# Reading the interface between a minibinder and a WYL domain protein

The target is a WYL domain-containing protein from Exiguobacterium, possibly just one domain of it: MTPHGLLYEDLVIIINRAIVKNRKLLVQIGQQSPVVFSPVSVFHDFEDGRKNVIGFTDKRLWSFRIDRLSTIKMTTSERVIYPYTQAFRIPTAARPQKIILRFHLETVSLAHQSKLRARLERETAHLQKQIDVEANGWCFTCTICDPFATLPWIKSFGALVEIIEPSSLRERMIAQLQTMQKRYAEVT

The starting design is a 63-residue minibinder: SDEEAKKALEEFEEILEKGDDITLDDLERLAELAYKYPDIINKYYSPQEVRSILFKILKRIQN

Computed backbone of the complex, before any changes:
């Protein structure tokens, strides 16, 4: 619950309504002064485990965690957005897709596995997921609307994680790793 | 043109290489390049990856 008794879901609904109706919001984050904000996109940040919103304040890009709002009000003013905001819109990204990751833990101590498991659980608390224990690690399965947006997060596990599905995500990871290897090998 | 697109990808990746030195102006330039040259940028960075990259940079700049 927010400090004013609003449900988290209500805040997201107000923001999405402003996007659909092309309206500015008057928002207050914590105890800061209220600001006028043109919302562009709501999305989930895997690192903080919260929904965030990107948009504009004073004609500059700005983002915040939606749960940090202390007040929110829709205004009658139209949003101020720019052509490059298309980079934040993903018209076809709404469909859920299954992701399967394998964690290779045979060389990881039990203490470090416990810390890694706690991290994984925390960072995916918002997802419908399954973690199966295997002989040499874990198999993590979830459903997500934006699988390519998870690549930086997946990379944060280093060499411990392997993308099993979808094959398009796996192949993108392979291509990026090959590019990285080539750059390090080009030293003369 | 094809040369213009190749230069756009080069600029996009050069900005990304700045890492912690990426400014808000640089971030807006990244978004503009992805908007103007989607055919070449999206060969290497899907629209979803671009959005994730831009968001993570923005969040870091704000902190």
């Amino acid at each position: 619950m927010t400090p004013h008794g609003l449900l988290y879901e209500d805040l997201v609904i107000i923001i999405n309504r402003a996007i659909v109706k092309n309206r500015k919001l008057l928002v207050q984050i914590g105890q800061q002064s209220p600001v006028v904000f043109s919302p562009v996109s709501v999305f989930h940040d895997f690192e903080d485990g919260r929904k965030n919103v990107i948009g504009f304040t004073d004609k500059r890009l700005w983002s915040f965690r939606i749960d940090r709002l202390s007040t929110i009000k829709m205004t009658t003013s139209e949003r101020v957005i720019y052509p490059y905001t298309q980079a934040f819109r993903i018209p076809t990204a709404a469909r859920p897709q299954k992701i399967i990751l394998r964690f290779h833990l045979e060389t990881v101590s039990l203490a470090h596995q416990s810390k890694l498991r706690a991290r994984l659980e925390r960072e995916t608390a918002h997802l419908q997921k399954q973690i199966d224990v295997e002989a040499n690690g874990w198999c993590f399965t979830c459903t997500i609307c934006d699988p390519f947006a998870t690549l930086p997060w997946i990379k944060s596990f280093g060499a411990l994680v392997e993308i099993i599905e979808p094959s398009s995500l796996r192949e993108r990871m392979i291509a990026q790793l090959q590019t990285m290897q080539k750059r390090y090998a080009e030293v003369t | 043109s094809d040369e213009e697109a190749k230069k756009a990808l080069e600029e996009f990746e050069e900005i990304l290489e700045k890492g912690d030195d990426i400014t808000l102006d640089d971030l807006e330039r990244l978004a503009e390049l992805a908007y103007k040259y989607p055919d070449i940028i999206n060969k290497y960075y899907s629209p979803q990856e671009v959005r994730s990259i831009l968001f993570k940079i923005l969040k870091r700049i704000q902190n």

The site spans target strands (F43, I54, R60 to S63), the stretch from P83 to T92, and helices carrying F148, K155, R172 and Q176. The binder meets it mainly through helices 2 and 4.

All structures and binding effects here are computed, not measured. Edits always name binder residues, and each mutant is built on the best design so far and compared with it.

## E32→Y and S52→A

What happens with a tyrosine in helix 2 and an alanine in helix 4?

Result: Predicted binding is stronger, and both edits are kept. S52 hydrogen-bonded to the backbone of target A149. Alanine gives up that bond but rests against both A149 and P152, suggesting that a small nonpolar group suits this spot. Y32, like the glutamate, only grazes target Y84. Neither edit can be credited alone.

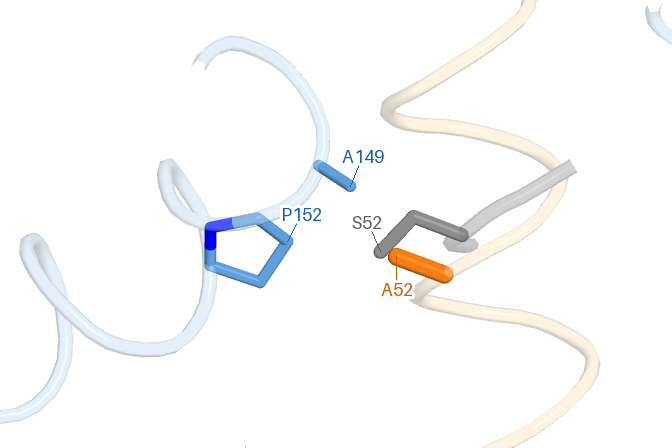
S52→A beside target A149 and P152, with the old side chain gray, the new one orange and target residues blue. Only one of the repeated predictions is pictured each time, with dashes for its possible hydrogen bonds; some don't hold up in repeat predictions, and the text doesn't count them.

## A31→G and E49→Q

How does the binder respond to glycine in helix 2 and an amide replacing an acid in helix 4?

Result: Predicted binding is much weaker, with no reliable placement on the target. A31 lay against target Y84, while E49 touched target L151, hydrogen-bonded to Q176 and formed a salt bridge with K155. Glutamine cannot form that bridge, and glycine tends to loosen helices, so either could be responsible.

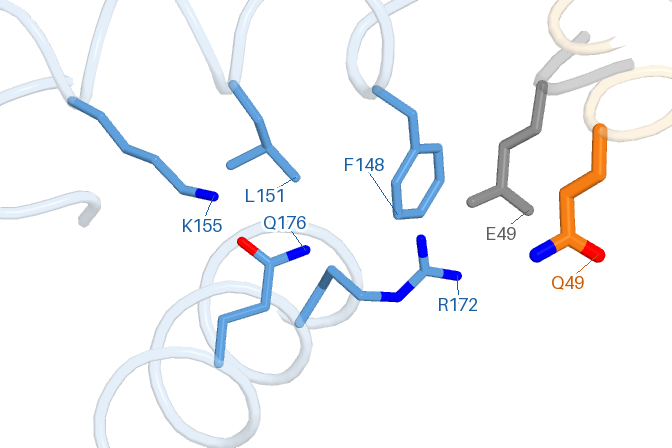
E49→Q near target L151, K155 and Q176.

## L58→V

What does a shorter hydrophobic side chain do here in helix 4?

Result: The mutant is predicted to bind more weakly. Leucine reached target I54, L61, W62 and S63, whereas valine reaches only I54. It is probably too short to cover this strand surface.

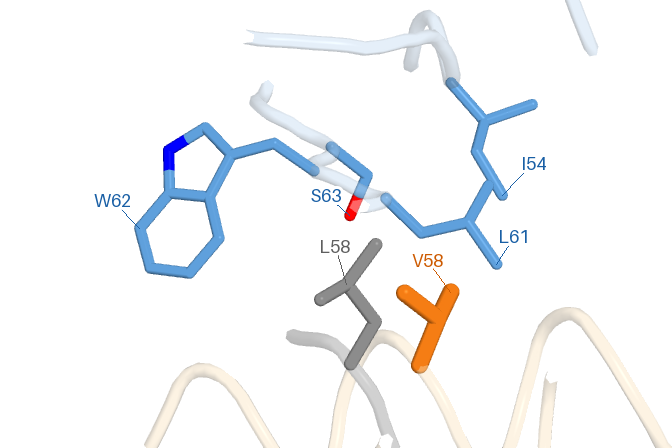
L58→V with target I54, L61, W62 and S63.

## L58→I and K59→F

What about isoleucine at that position, with phenylalanine next door?

Result: Predicted binding weakens sharply, and the complex becomes uncertain. Phenylalanine cannot replace the salt bridges from K59 to target D45 and D48. Isoleucine, which branches closer to the backbone, may also fit leucine's place poorly.

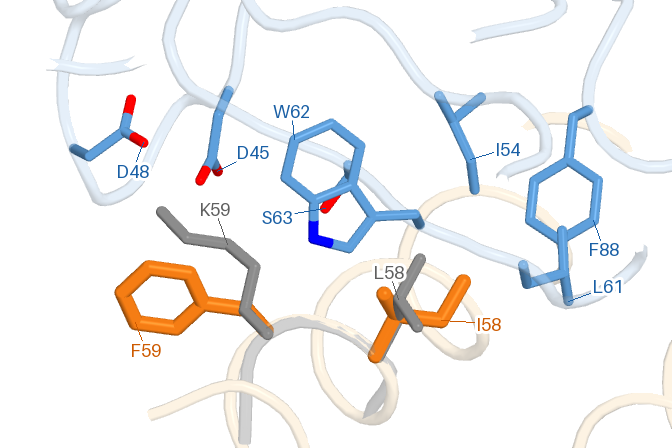
L58→I and K59→F, overlaid on the earlier design's pose, near target D45, D48, I54 and L61.

## E49→H

Can histidine stand in for glutamate near the start of helix 4?

Result: Predicted binding is far weaker, and no dependable bound arrangement emerges. This lone edit shows that the position matters. The likely reason is the loss of the negative charge facing target K155, which glutamine also lacked.

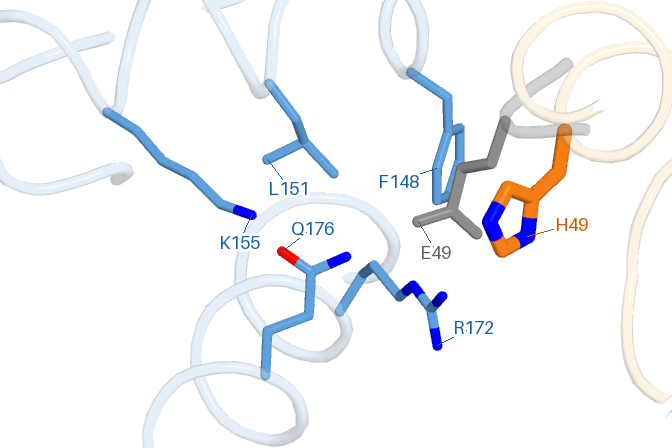
E49→H near target L151, K155 and Q176.

## L58→H

How does a polar ring compare with leucine in helix 4?

Result: Weaker binding is predicted. Histidine keeps leucine's target neighbors and adds a hydrogen bond to S63, though binder P47 and Q48 lose touch with target I90. The local contacts do not explain the drop. Taken with valine, it suggests that both leucine's reach and its nonpolar character count.

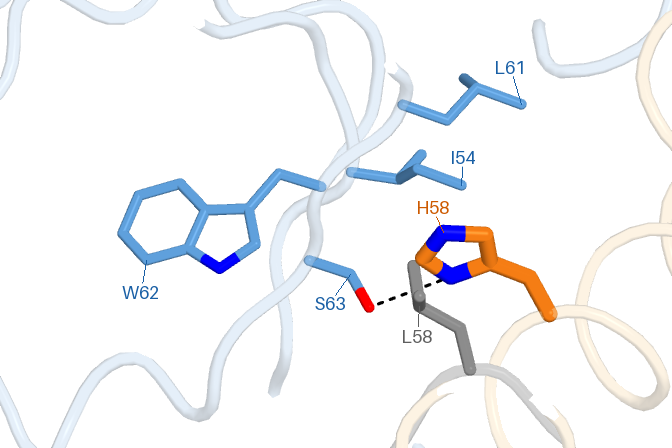
L58→H with target I54, L61, W62 and S63.

## L24→P and Y45→V

What follows from proline in helix 2 and valine in the loop before helix 4?

Result: Predicted binding is much weaker. Proline still touches target R60, as leucine did, while valine loses tyrosine's faint contact with target R172 and Q176. Nearby, binder N42 loses a backbone hydrogen bond to target R172, and Y44 leaves target R183. A shift around the loop or strain from proline could contribute.

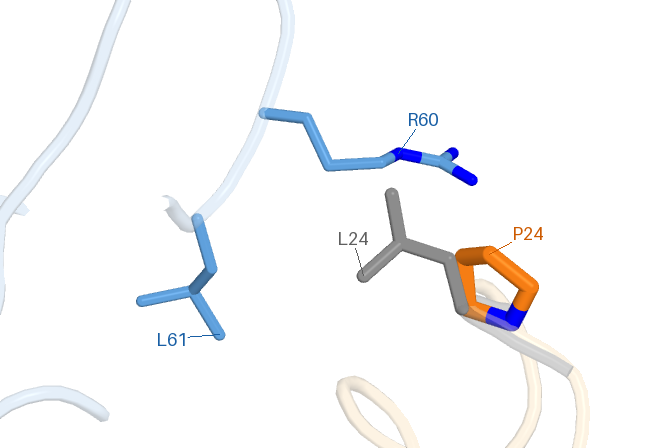
L24→P beside target R60 and L61.

## E28→F and F55→Y

How does the design take phenylalanine in helix 2 and tyrosine in helix 4?

Result: The prediction is for far weaker binding, with the binder's position unresolved. E28 formed a salt bridge with target R60 and a hydrogen bond to the backbone of L61, both impossible for a phenyl ring. F55 nestled against target F43, D45 and N52, where an added hydroxyl may not fit.

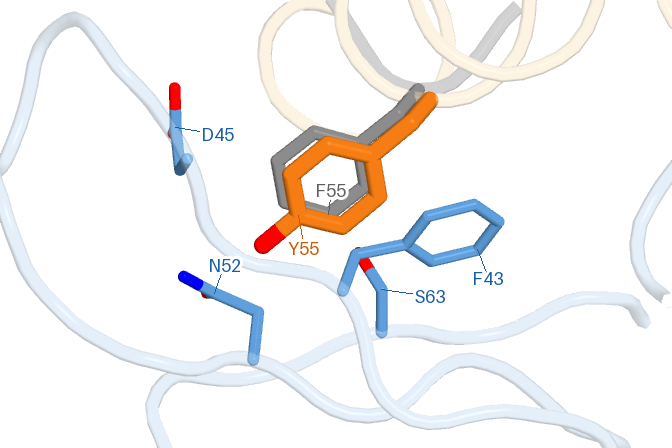
F55→Y among target F43, D45, N52 and S63.

## L27→R

What does arginine do in place of this helix 2 leucine?

Result: Predicted binding becomes much weaker, and the model cannot dock the binder convincingly. L27 lay against target L61. A long, charged side chain probably suits that greasy neighbor poorly, and may also disturb the binder's own packing.

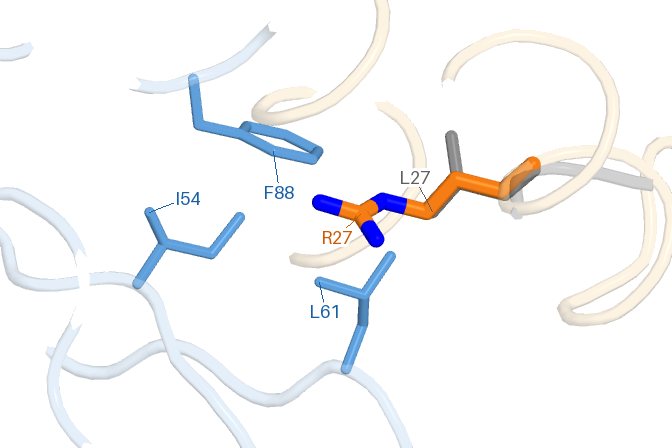
L27→R, overlaid on the earlier design's pose, near target I54, L61 and F88.

## A31→M and I61→L

What changes with methionine in helix 2 and leucine late in helix 4?

Result: Predicted binding is stronger, making this the best design so far. Alanine touched only target Y84, but flexible methionine extends to L61, T85 and F88 as well. Meanwhile, binder L24 and D25 lose contact with target R60, and L27 with target L61. Binder position 61 has no lasting target contact before or after, so methionine is the likelier contributor, though it is not tested alone.

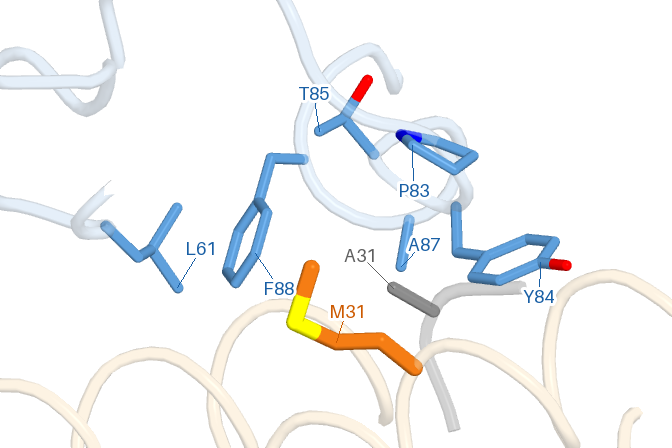
A31→M with target L61, Y84, T85 and F88.

## R51→A

What if this helix 4 arginine is trimmed to alanine?

Result: Far weaker binding is predicted, without a trustworthy pose. R51 lay along target A87 and F88, hydrogen-bonded to the backbone of I90 and formed a salt bridge with D146. Alanine offers neither the reach nor the charge, which plausibly explains the loss.

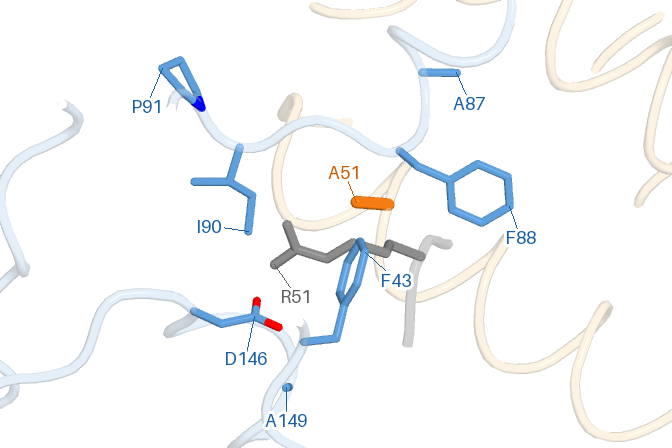
R51→A near target A87, F88, I90 and D146.

## M31→I and L58→V

How do branched side chains fare at these positions in helices 2 and 4?

Result: Predicted binding weakens greatly, leaving the placement in doubt. Isoleucine may not span target L61, Y84, T85 and F88 as methionine did. Valine at 58, where leucine met target I54 and L61, already weakened an earlier design, so the cost of isoleucine is unclear.

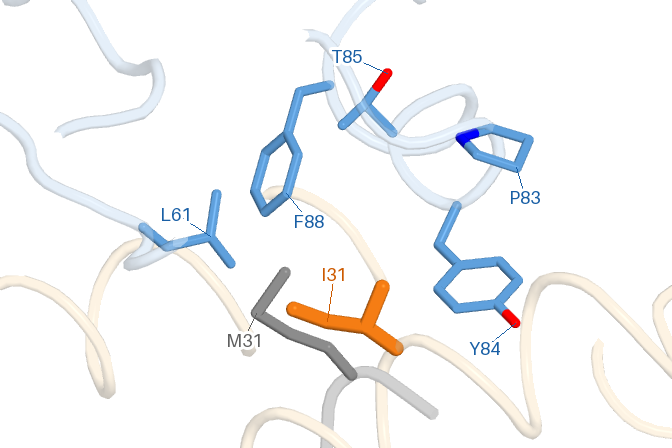
M31→I near target L61, Y84, T85 and F88.

## R51→K and Q62→K

Can lysines substitute at these helix 4 positions?

Result: This mutant's predicted binding is much weaker, and its pose is unsettled. Lysine keeps the charge at 51 but lacks arginine's broad hydrogen-bonding tip, which may be needed to engage target D146 and the I90 backbone together. The other edit removes the amide that hydrogen-bonded to target S63, so charge is not tested separately.

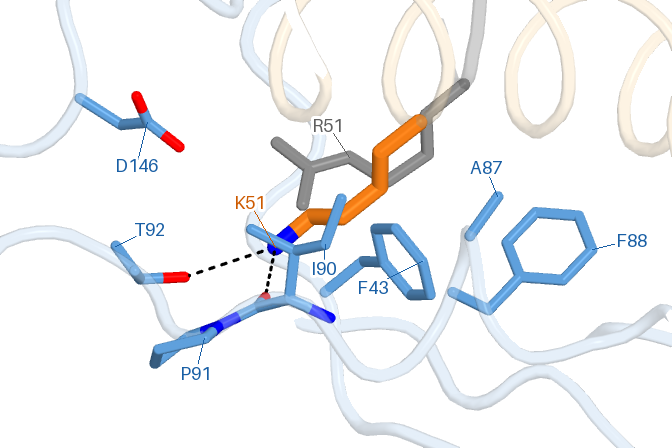
R51→K near target F88, I90 and D146.

## Y32→E and R51→M

What comes of restoring glutamate in helix 2 and placing methionine in helix 4?

Result: Predicted binding is far weaker, with no credible complex. Methionine is long, but cannot form a salt bridge with target D146. Y32, which had settled against target Y84, loses its ring too, and both changes may matter.

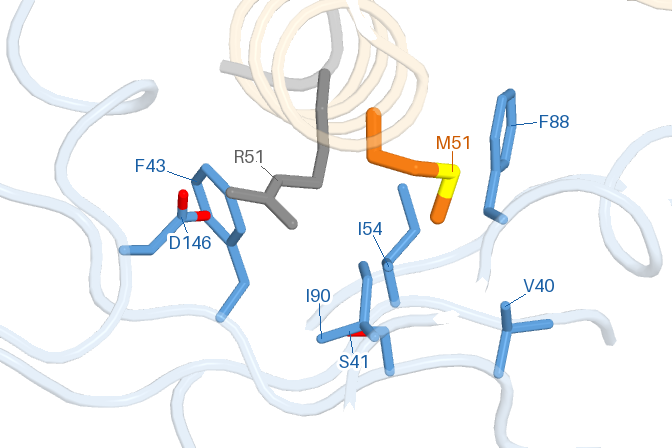
R51→M near target F43, F88, I90 and D146.

## E10→K

What does reversing a charge in helix 1 do?

Result: Predicted binding is essentially unchanged, and the edit is not kept. Neither side chain holds a contact with the target, which probably explains the indifference.

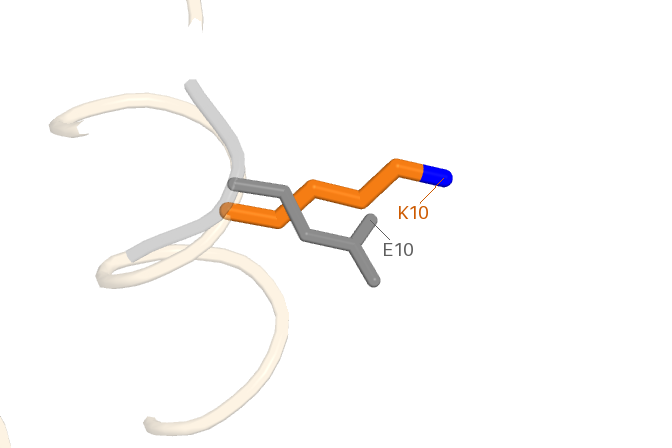
E10→K, with no target residue close enough to be drawn.

## R51→Y and L54→A

How does helix 4 respond to tyrosine at one position and alanine a turn later?

Result: Much weaker binding is predicted, and the binder finds no clear resting place. Both original residues touched target F88. Tyrosine cannot supply the charge for target D146, and alanine offers less hydrophobic surface than leucine.

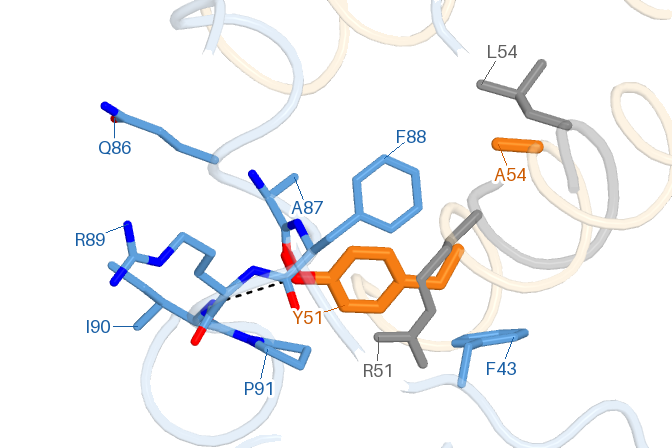
R51→Y and L54→A near target A87, F88 and I90.

## L9→F and E49→G

What is the effect of phenylalanine in helix 1 with glycine in helix 4?

Result: Predicted binding is far weaker, and the modelled arrangement is unreliable. L9 only brushed target R183. Glycine removes the side chain that engaged target K155 and Q176, making it the likelier cause given the histidine mutant.

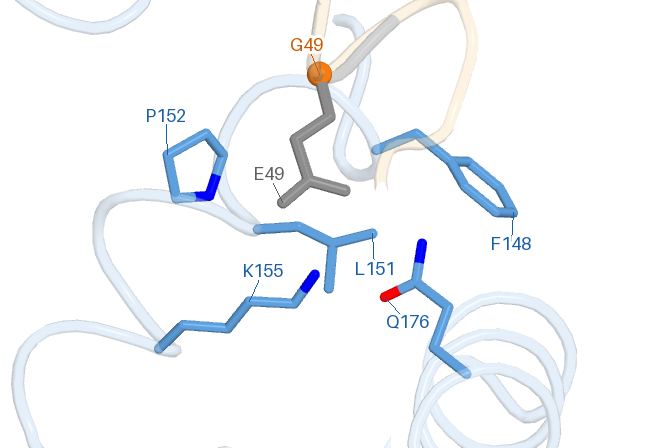
E49→G, overlaid on the earlier design's pose, near target L151, K155 and Q176.

## S46→E

What does glutamate do in the loop before helix 4?

Result: Predicted binding is stronger, and the edit is kept. Serine only skimmed the target. Glutamate lies against target F148 and L151, forms a salt bridge with R172 and hydrogen-bonds to Q176. Its length and charge apparently outweigh the loss of binder N42's backbone hydrogen bond to R172.

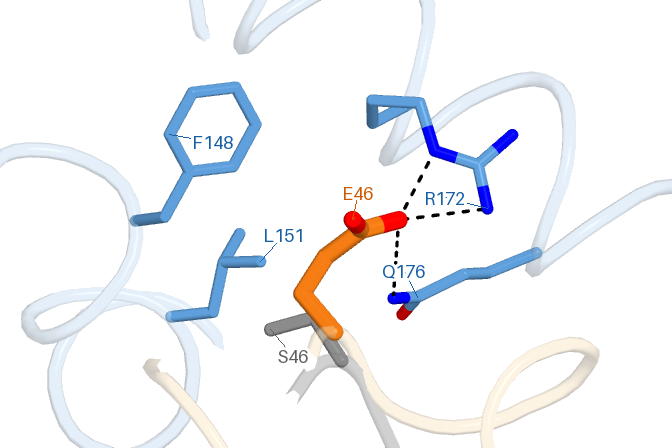
S46→E with target F148, L151, R172 and Q176.

## What this target wants

The overall best design carries A31→M, E32→Y, S46→E, S52→A and I61→L. Its interface is confidently modelled, and its predicted binding is much stronger than the starting design's.

Its sequence is: SDEEAKKALEEFEEILEKGDDITLDDLERLMYLAYKYPDIINKYYEPQEVRAILFKILKRLQN

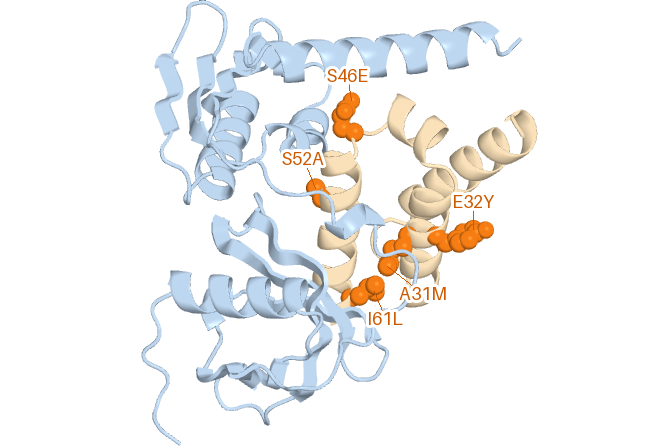
The whole final complex, with the target pale blue, the binder pale orange and side chains that differ from the start as orange spheres.

The predictions favor charges matched to particular partners: binder E46 for target R172, E49 for K155 and R51 for D146. They also favor leucine at 58, against target I54 and L61. Each of these choices has support from a lone edit.

Paired edits more tentatively favor methionine at 31 across target Y84 and F88, tyrosine at 32 and a small alanine at 52. They also support keeping binder F55 against target F43, K59 by target D45 and D48, and Q62 by target S63.

The predictions argue against replacing E49 or R51, shortening position 58 or making it polar, and putting arginine at 27. Extra contacts alone are no guarantee, since a side chain's shape and chemistry must also suit its neighbors.